# Shaping a nanobody against an Asp23/Gls24 protein

The target is an Asp23/Gls24 family envelope stress response protein from Actinomycetes, and the sequence used may be a single domain of it. The site spans a helix, several strands and neighbouring loops.

Target sequence: MSSEIADTIAAAVTGLPGVASLHAGMFGEVGTYLPGRRVVGVRVTESSTDIHVCIFADAAVRDTALRIRQAVSGLVTGPVNVTVEDVVGRGRDA

Starting nanobody (VHH): QVQLQESGGGLVQAGGSLRLSCAASGRSISNDNVGWYRQAPGKEREFVATIRWDRSTNYADSVKGRFTISRDNAKNTVYLQMNSLKPEDTAVYYCAAKRLLPLGGIAIRIGGLYWGQGTQVTVSS

None of these nanobodies has been made or assayed, so all structures and binding effects are predictions. Numbering is sequential along each chain, without an antibody scheme. Each candidate makes replacements in the parent, the best binder design so far. The starting nanobody has no reliable modelled position on the target.

## CDR3 and CDR2 at the target surface

The first candidate, A96D/G104Y, is predicted to bind more weakly than the start. It adds a charge and an aromatic ring to CDR3, but neither design is placed well enough for contacts to explain the result.

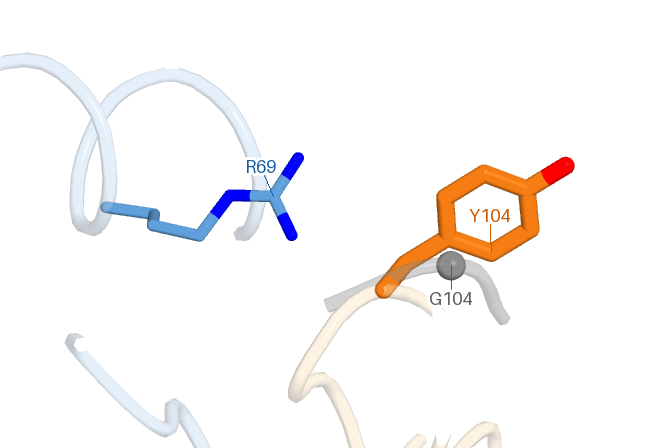
G104Y near target R69, with the old side chain gray, the new one orange and target residues blue. In every panel, a dashed line is a polar contact in that particular model; a bond that most other predictions lack is treated as absent in the text.

With S56E/K98Y, predicted affinity rises, and this becomes the parent. The nanobody now has a defined position: its Y98 rests against target M26, while its E56 grazes target T45, S47 and S48. An aromatic ring plausibly suits methionine better than a charged lysine does, though neither replacement is tested alone.

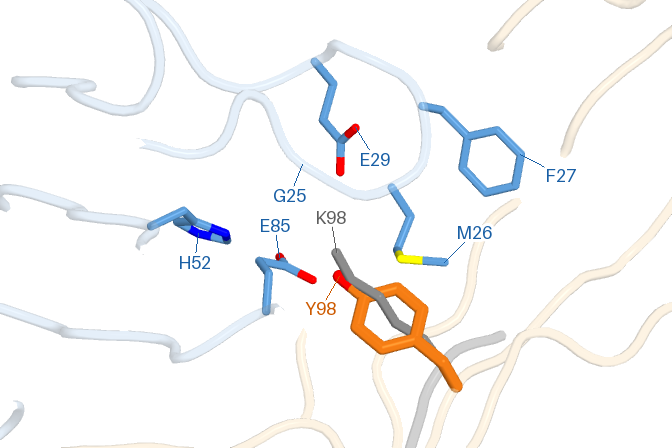
K98Y among target G25, M26, F27, E29, H52 and E85.

## The helix and the strand edge

N58Q/I106L is a poorer predicted binder. In the parent, binder N58 lies against target R43, and binder I106 nestles among target R62, A65, L66 and V82, between helix and strand. The candidate cannot be placed reliably. Both replacements preserve chemical character, so length or branching may matter at one or both positions.

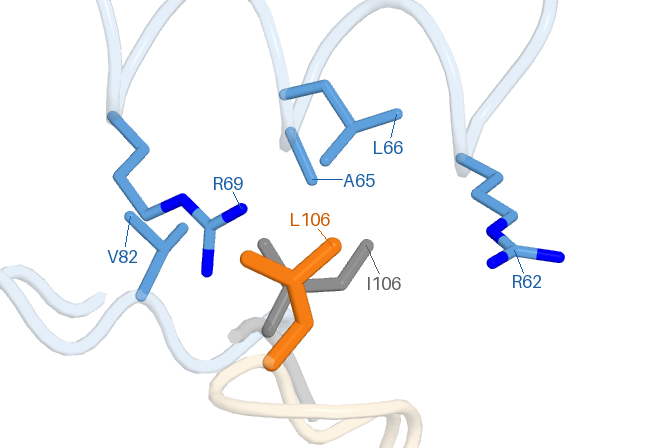
I106L beside target R62, A65, L66, R69 and V82.

Predicted affinity falls sharply with R109H/L113V. The parent's R109 touches target M26, makes a backbone hydrogen bond with V84, and holds E85 through a salt bridge and a hydrogen bond. Binder L113 covers target M26 and F27. Histidine is shorter than arginine and mostly neutral, and valine is shorter than leucine, so both may fall short, although the new arrangement is uncertain.

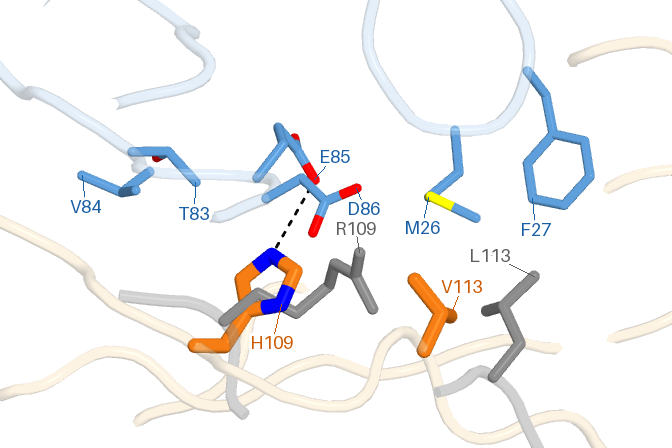
R109H/L113V with target M26, F27 and T83 through D86.

I106D/R109H is predicted to weaken binding greatly, and no dependable complex emerges. Besides giving up the arginine again, it puts a charge where binder I106 meets the nonpolar target residues A65, L66 and V82. Burying aspartate is usually costly, but its share of this loss is unknown.

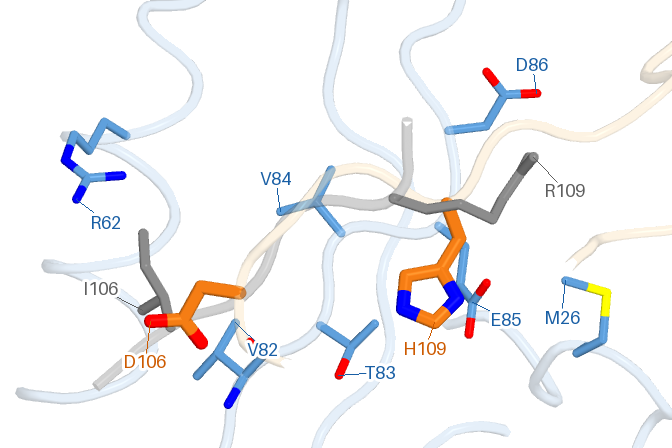
I106D/R109H with target M26, R62 and V82 through D86.

## The polar strand face and the M26–F27 loop

R52N/E56Q leaves predicted affinity about the same, so the parent stays. Binder R52 gives up a salt bridge to target D50 and contact with N81, and neither new residue finds a steady partner. Elsewhere, target E85 trades its salt bridge with binder R109 for a hydrogen bond with binder Y98, and target F27 trades binder W115 for F47. The gains may offset the losses.

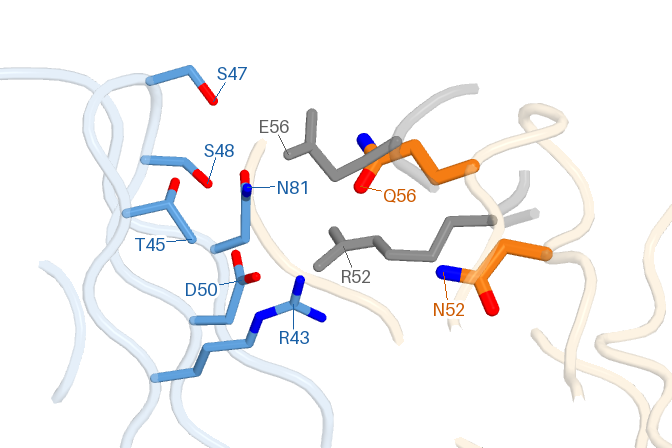
R52N/E56Q near target R43, T45, S47, S48, D50 and N81.

L103V/L113F is predicted to bind more weakly. The parent's L103 leans on target R62, and its L113 on target M26 and F27. Both positions stay hydrophobic, yet the candidate's placement is unclear, which suggests that shape matters too.

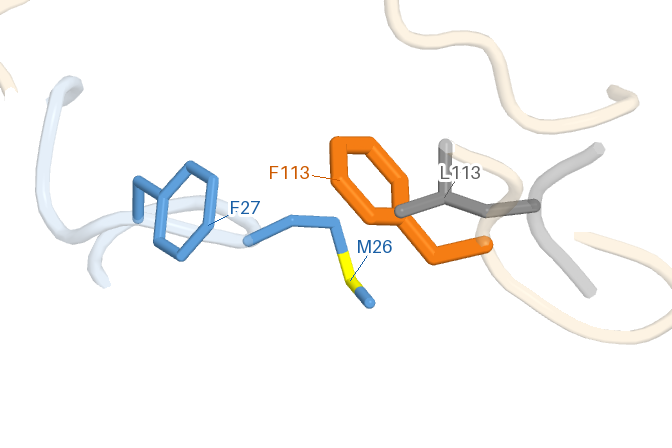
L113F beside target M26 and F27.

For D54T/L113W, predicted affinity falls. Binder D54 only brushes target N81 in the parent, while L113 sits against the target's M26–F27 pair. Tryptophan may be too bulky there, but there is no trustworthy structure to show it, and D54T could contribute.

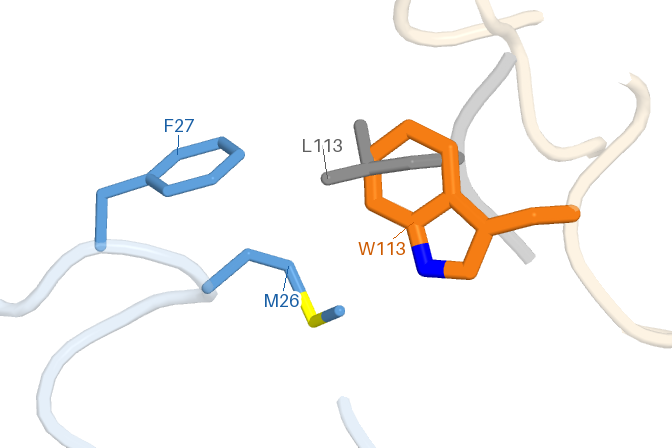
L113W beside target M26 and F27.

## The backbone along V82–V84

G105A/G112S is predicted to bind more tightly and becomes the parent. Binder G105 only skims target R69 and V80 through V82, whereas A105 presses against R69 and forms a backbone hydrogen bond with V82. Alanine is less flexible than glycine and may steady CDR3 as a strand alongside the target's own. Binder position 112 has no lasting contact before or after, though it could act indirectly.

Elsewhere, binder Y37 and F47 engage target F27, and binder T50 reaches target E29. Some contacts go, including the salt bridge from binder R109 to target E85.

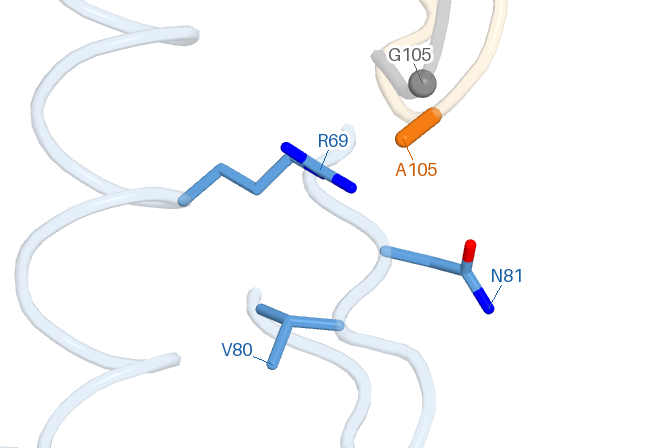
G105A near target R69, V80 and N81.

L100T/A107L is a much poorer predicted binder. The parent's L100 scarcely reaches target T83, but its A107 pairs backbone to backbone with target V82 and V84. Leucine could make the same bonds in principle, so its bulk may obstruct the pairing. With no settled position for the candidate, an effect of L100T remains just as open.

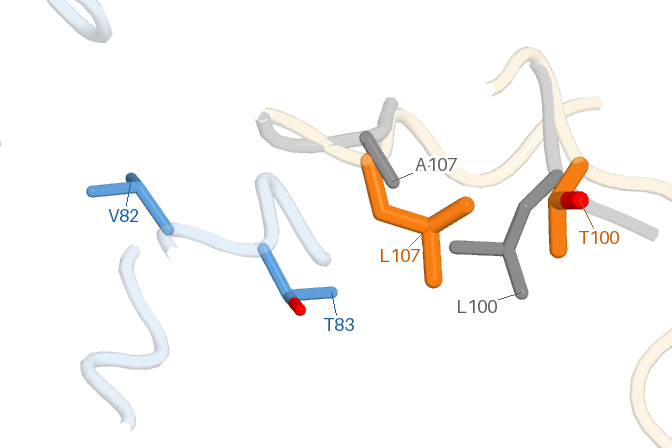
L100T/A107L with target V82 and T83.

## Around F27, E29 and E85

G35Y/R52K/L100M is predicted to bind far more weakly. Binder G35 lightly touches target F27, while Y35 finds no steady partner. Binder K52 only grazes target H52, losing the arginine's salt bridge to D50, and binder M100 remains marginal at target T83. Binder F47 and T50 also lose contact with target E29, suggesting a looser hold on that loop.

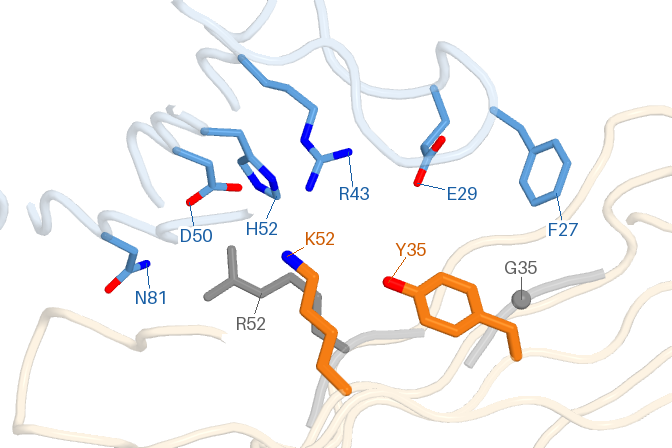
G35Y/R52K among target F27, E29, R43, D50, H52 and N81.

With T50Y/L113A, predicted affinity falls steeply. Binder position 50 keeps target E29 and position 113 keeps target M26, but both lose target F27. Binder R52 also loses its salt bridge to target D50, while binder R109 switches from target D86 to E85. Uncovering the hydrophobic F27 ring is a plausible part of the cost.

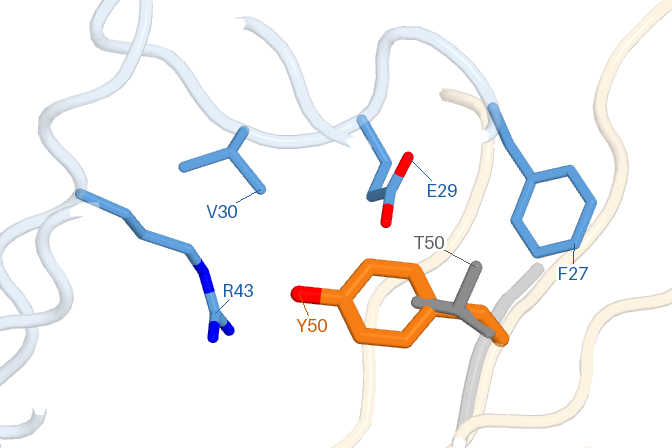
T50Y near target F27, E29, V30 and R43.

Y98F/A105G is predicted to weaken binding substantially. The parent's Y98 contacts target M26 and F27 and hydrogen bonds to E85, a bond that phenylalanine's side chain cannot make. Glycine removes the binder's A105 methyl beside target R69 and restores flexibility. Either change could explain why the complex becomes ill defined.

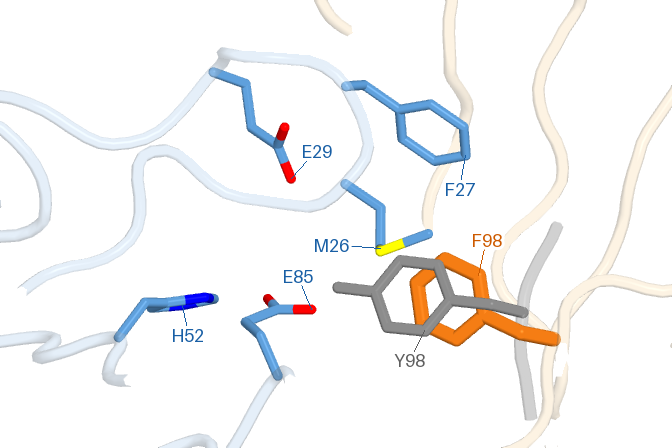
Y98F among target M26, F27, E29, H52 and E85.

N58E/Y98L is a far poorer predicted binder, with no reliable placement. Binder N58 hydrogen bonds to the backbone of target E29 and touches R43, so glutamate there might be repelled by E29. Leucine at binder position 98 lacks both the ring that meets target M26 and F27 and the hydroxyl suited to E85.

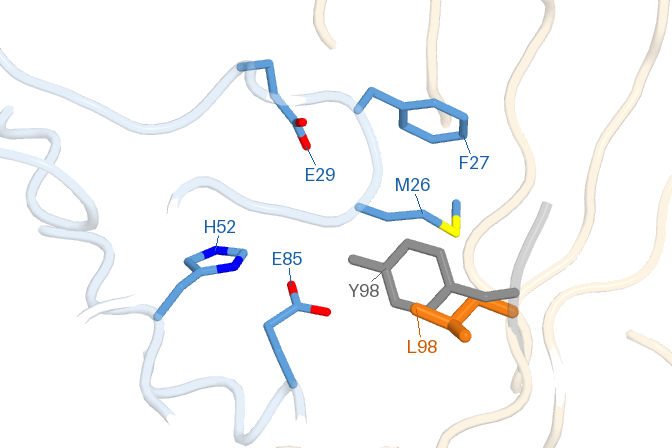
Y98L among target M26, F27, E29, H52 and E85.

## The CDR3 main chain

A105G/L113P brings a large fall in predicted affinity. It removes the binder alanine that meets target R69 and V82, along with the leucine covering target M26 and F27. Glycine loosens a backbone and proline restricts it, so CDR3 may change shape, though the new contacts cannot be assigned.

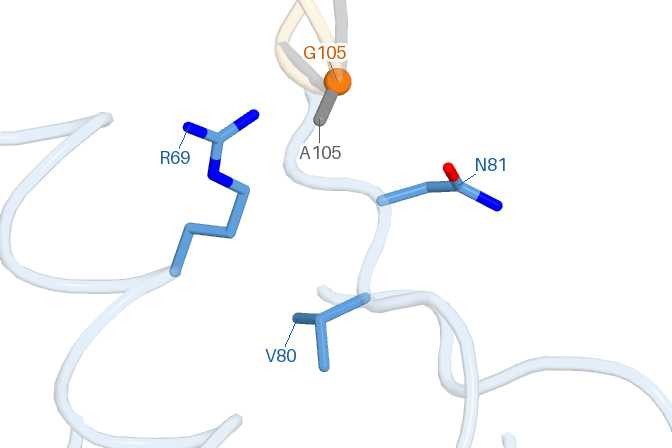
A105G near target R69, V80 and N81.

A107P/I108V is predicted to bind much more weakly. The parent's A107 hydrogen bonds to the backbones of target V82 and V84, and its I108 rests on V84. Proline has no backbone NH to donate, which probably disrupts the pairing, while valine trims the adjacent packing. The candidate has no convincing bound position to confirm this.

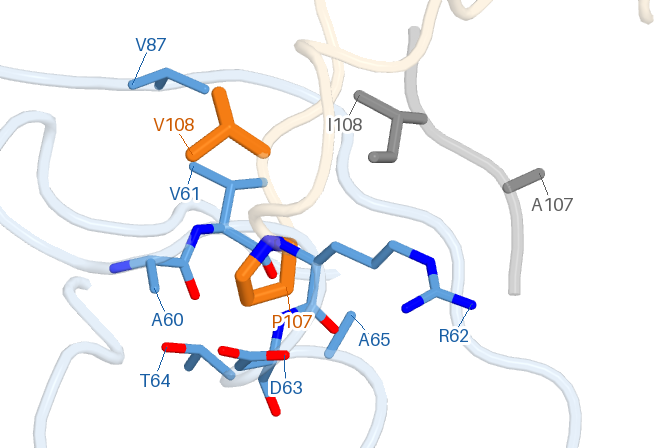
A107P/I108V laid onto the parent's pose, with target A60 through A65 and V87.

## CDR1 and CDR2 facing E29 and N81

G35Y/R52K/D54S is predicted to strengthen binding greatly and is carried forward. Where binder G35 only brushes target F27, Y35 lies against M26, F27 and E29, hydrogen bonding to E29 and the M26 backbone. Binder K52 exchanges the arginine's salt bridge with target D50 for one with E29 and rests on H52. Binder S54 sits more fully against target N81 than aspartate does, and binder W53 gains contact with target N81 and a hydrogen bond to T83. Binder Y37 and N58 lose their hydrogen bonds to the target loop.

G35Y/R52K also appears in a far poorer predicted binder made from the same parent, there accompanied by L100M. Serine at 54 may let CDR2 settle, methionine at 100 may interfere, or both. The pair's value appears to depend on its context.

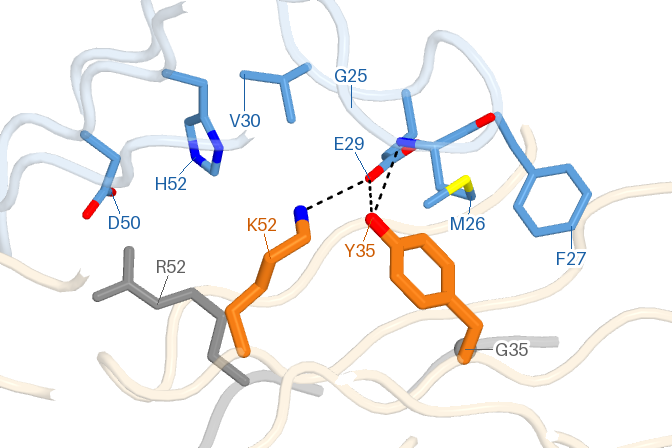
G35Y/R52K among target G25, M26, F27, E29, V30, D50 and H52.

## The whole interface

The best design overall is G35Y/R52K/D54S/S56E/K98Y/G105A/G112S, a far better predicted binder than the start, with a confidently modelled interface.

Final sequence: QVQLQESGGGLVQAGGSLRLSCAASGRSISNDNVYWYRQAPGKEREFVATIKWSRETNYADSVKGRFTISRDNAKNTVYLQMNSLKPEDTAVYYCAAYRLLPLGAIAIRIGSLYWGQGTQVTVSS

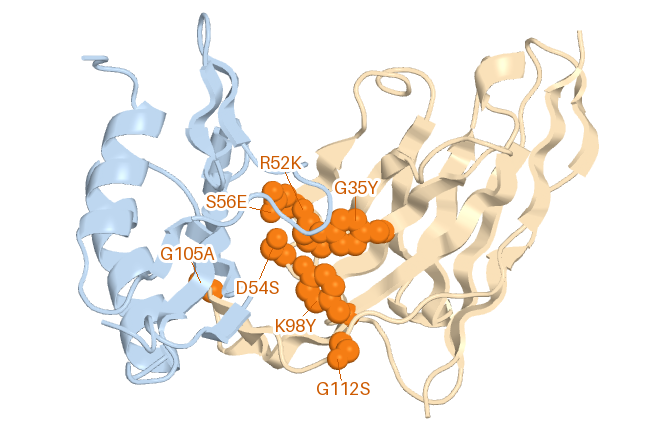
The final complex, with the target pale blue, the binder pale orange and side chains that differ from the start as orange spheres.

The predictions favor a CDR3 that pairs with the target strand at V82 and V84 through the backbones of binder A105, A107 and R109. Alanine suits 105 and 107, while hydrophobic I106 and I108 fit between the target's helix and strand.

Around the target's M26–F27 loop, they favor aromatic binder residues at 35, 37, 47 and 98, with tyrosines at 35 and 98 also hydrogen bonding to target E29 and E85, respectively. In CDR2, the favored combination has lysine at 52 for target E29, and tryptophan at 53 with a small, neutral serine at 54 for target N81. Binder E56 hydrogen bonds to target H52 but lies near the like charge of D50, so it may not be ideal.

The predictions argue against proline or bulk at binder position 107, charge at 106, a return to glycine at 105, and giving up Y98 or R109. Every candidate that replaces L113 is also a poorer predicted binder, although that leucine is not among the final contacts. Because all the replacements come in groups, these preferences for single positions remain inferences.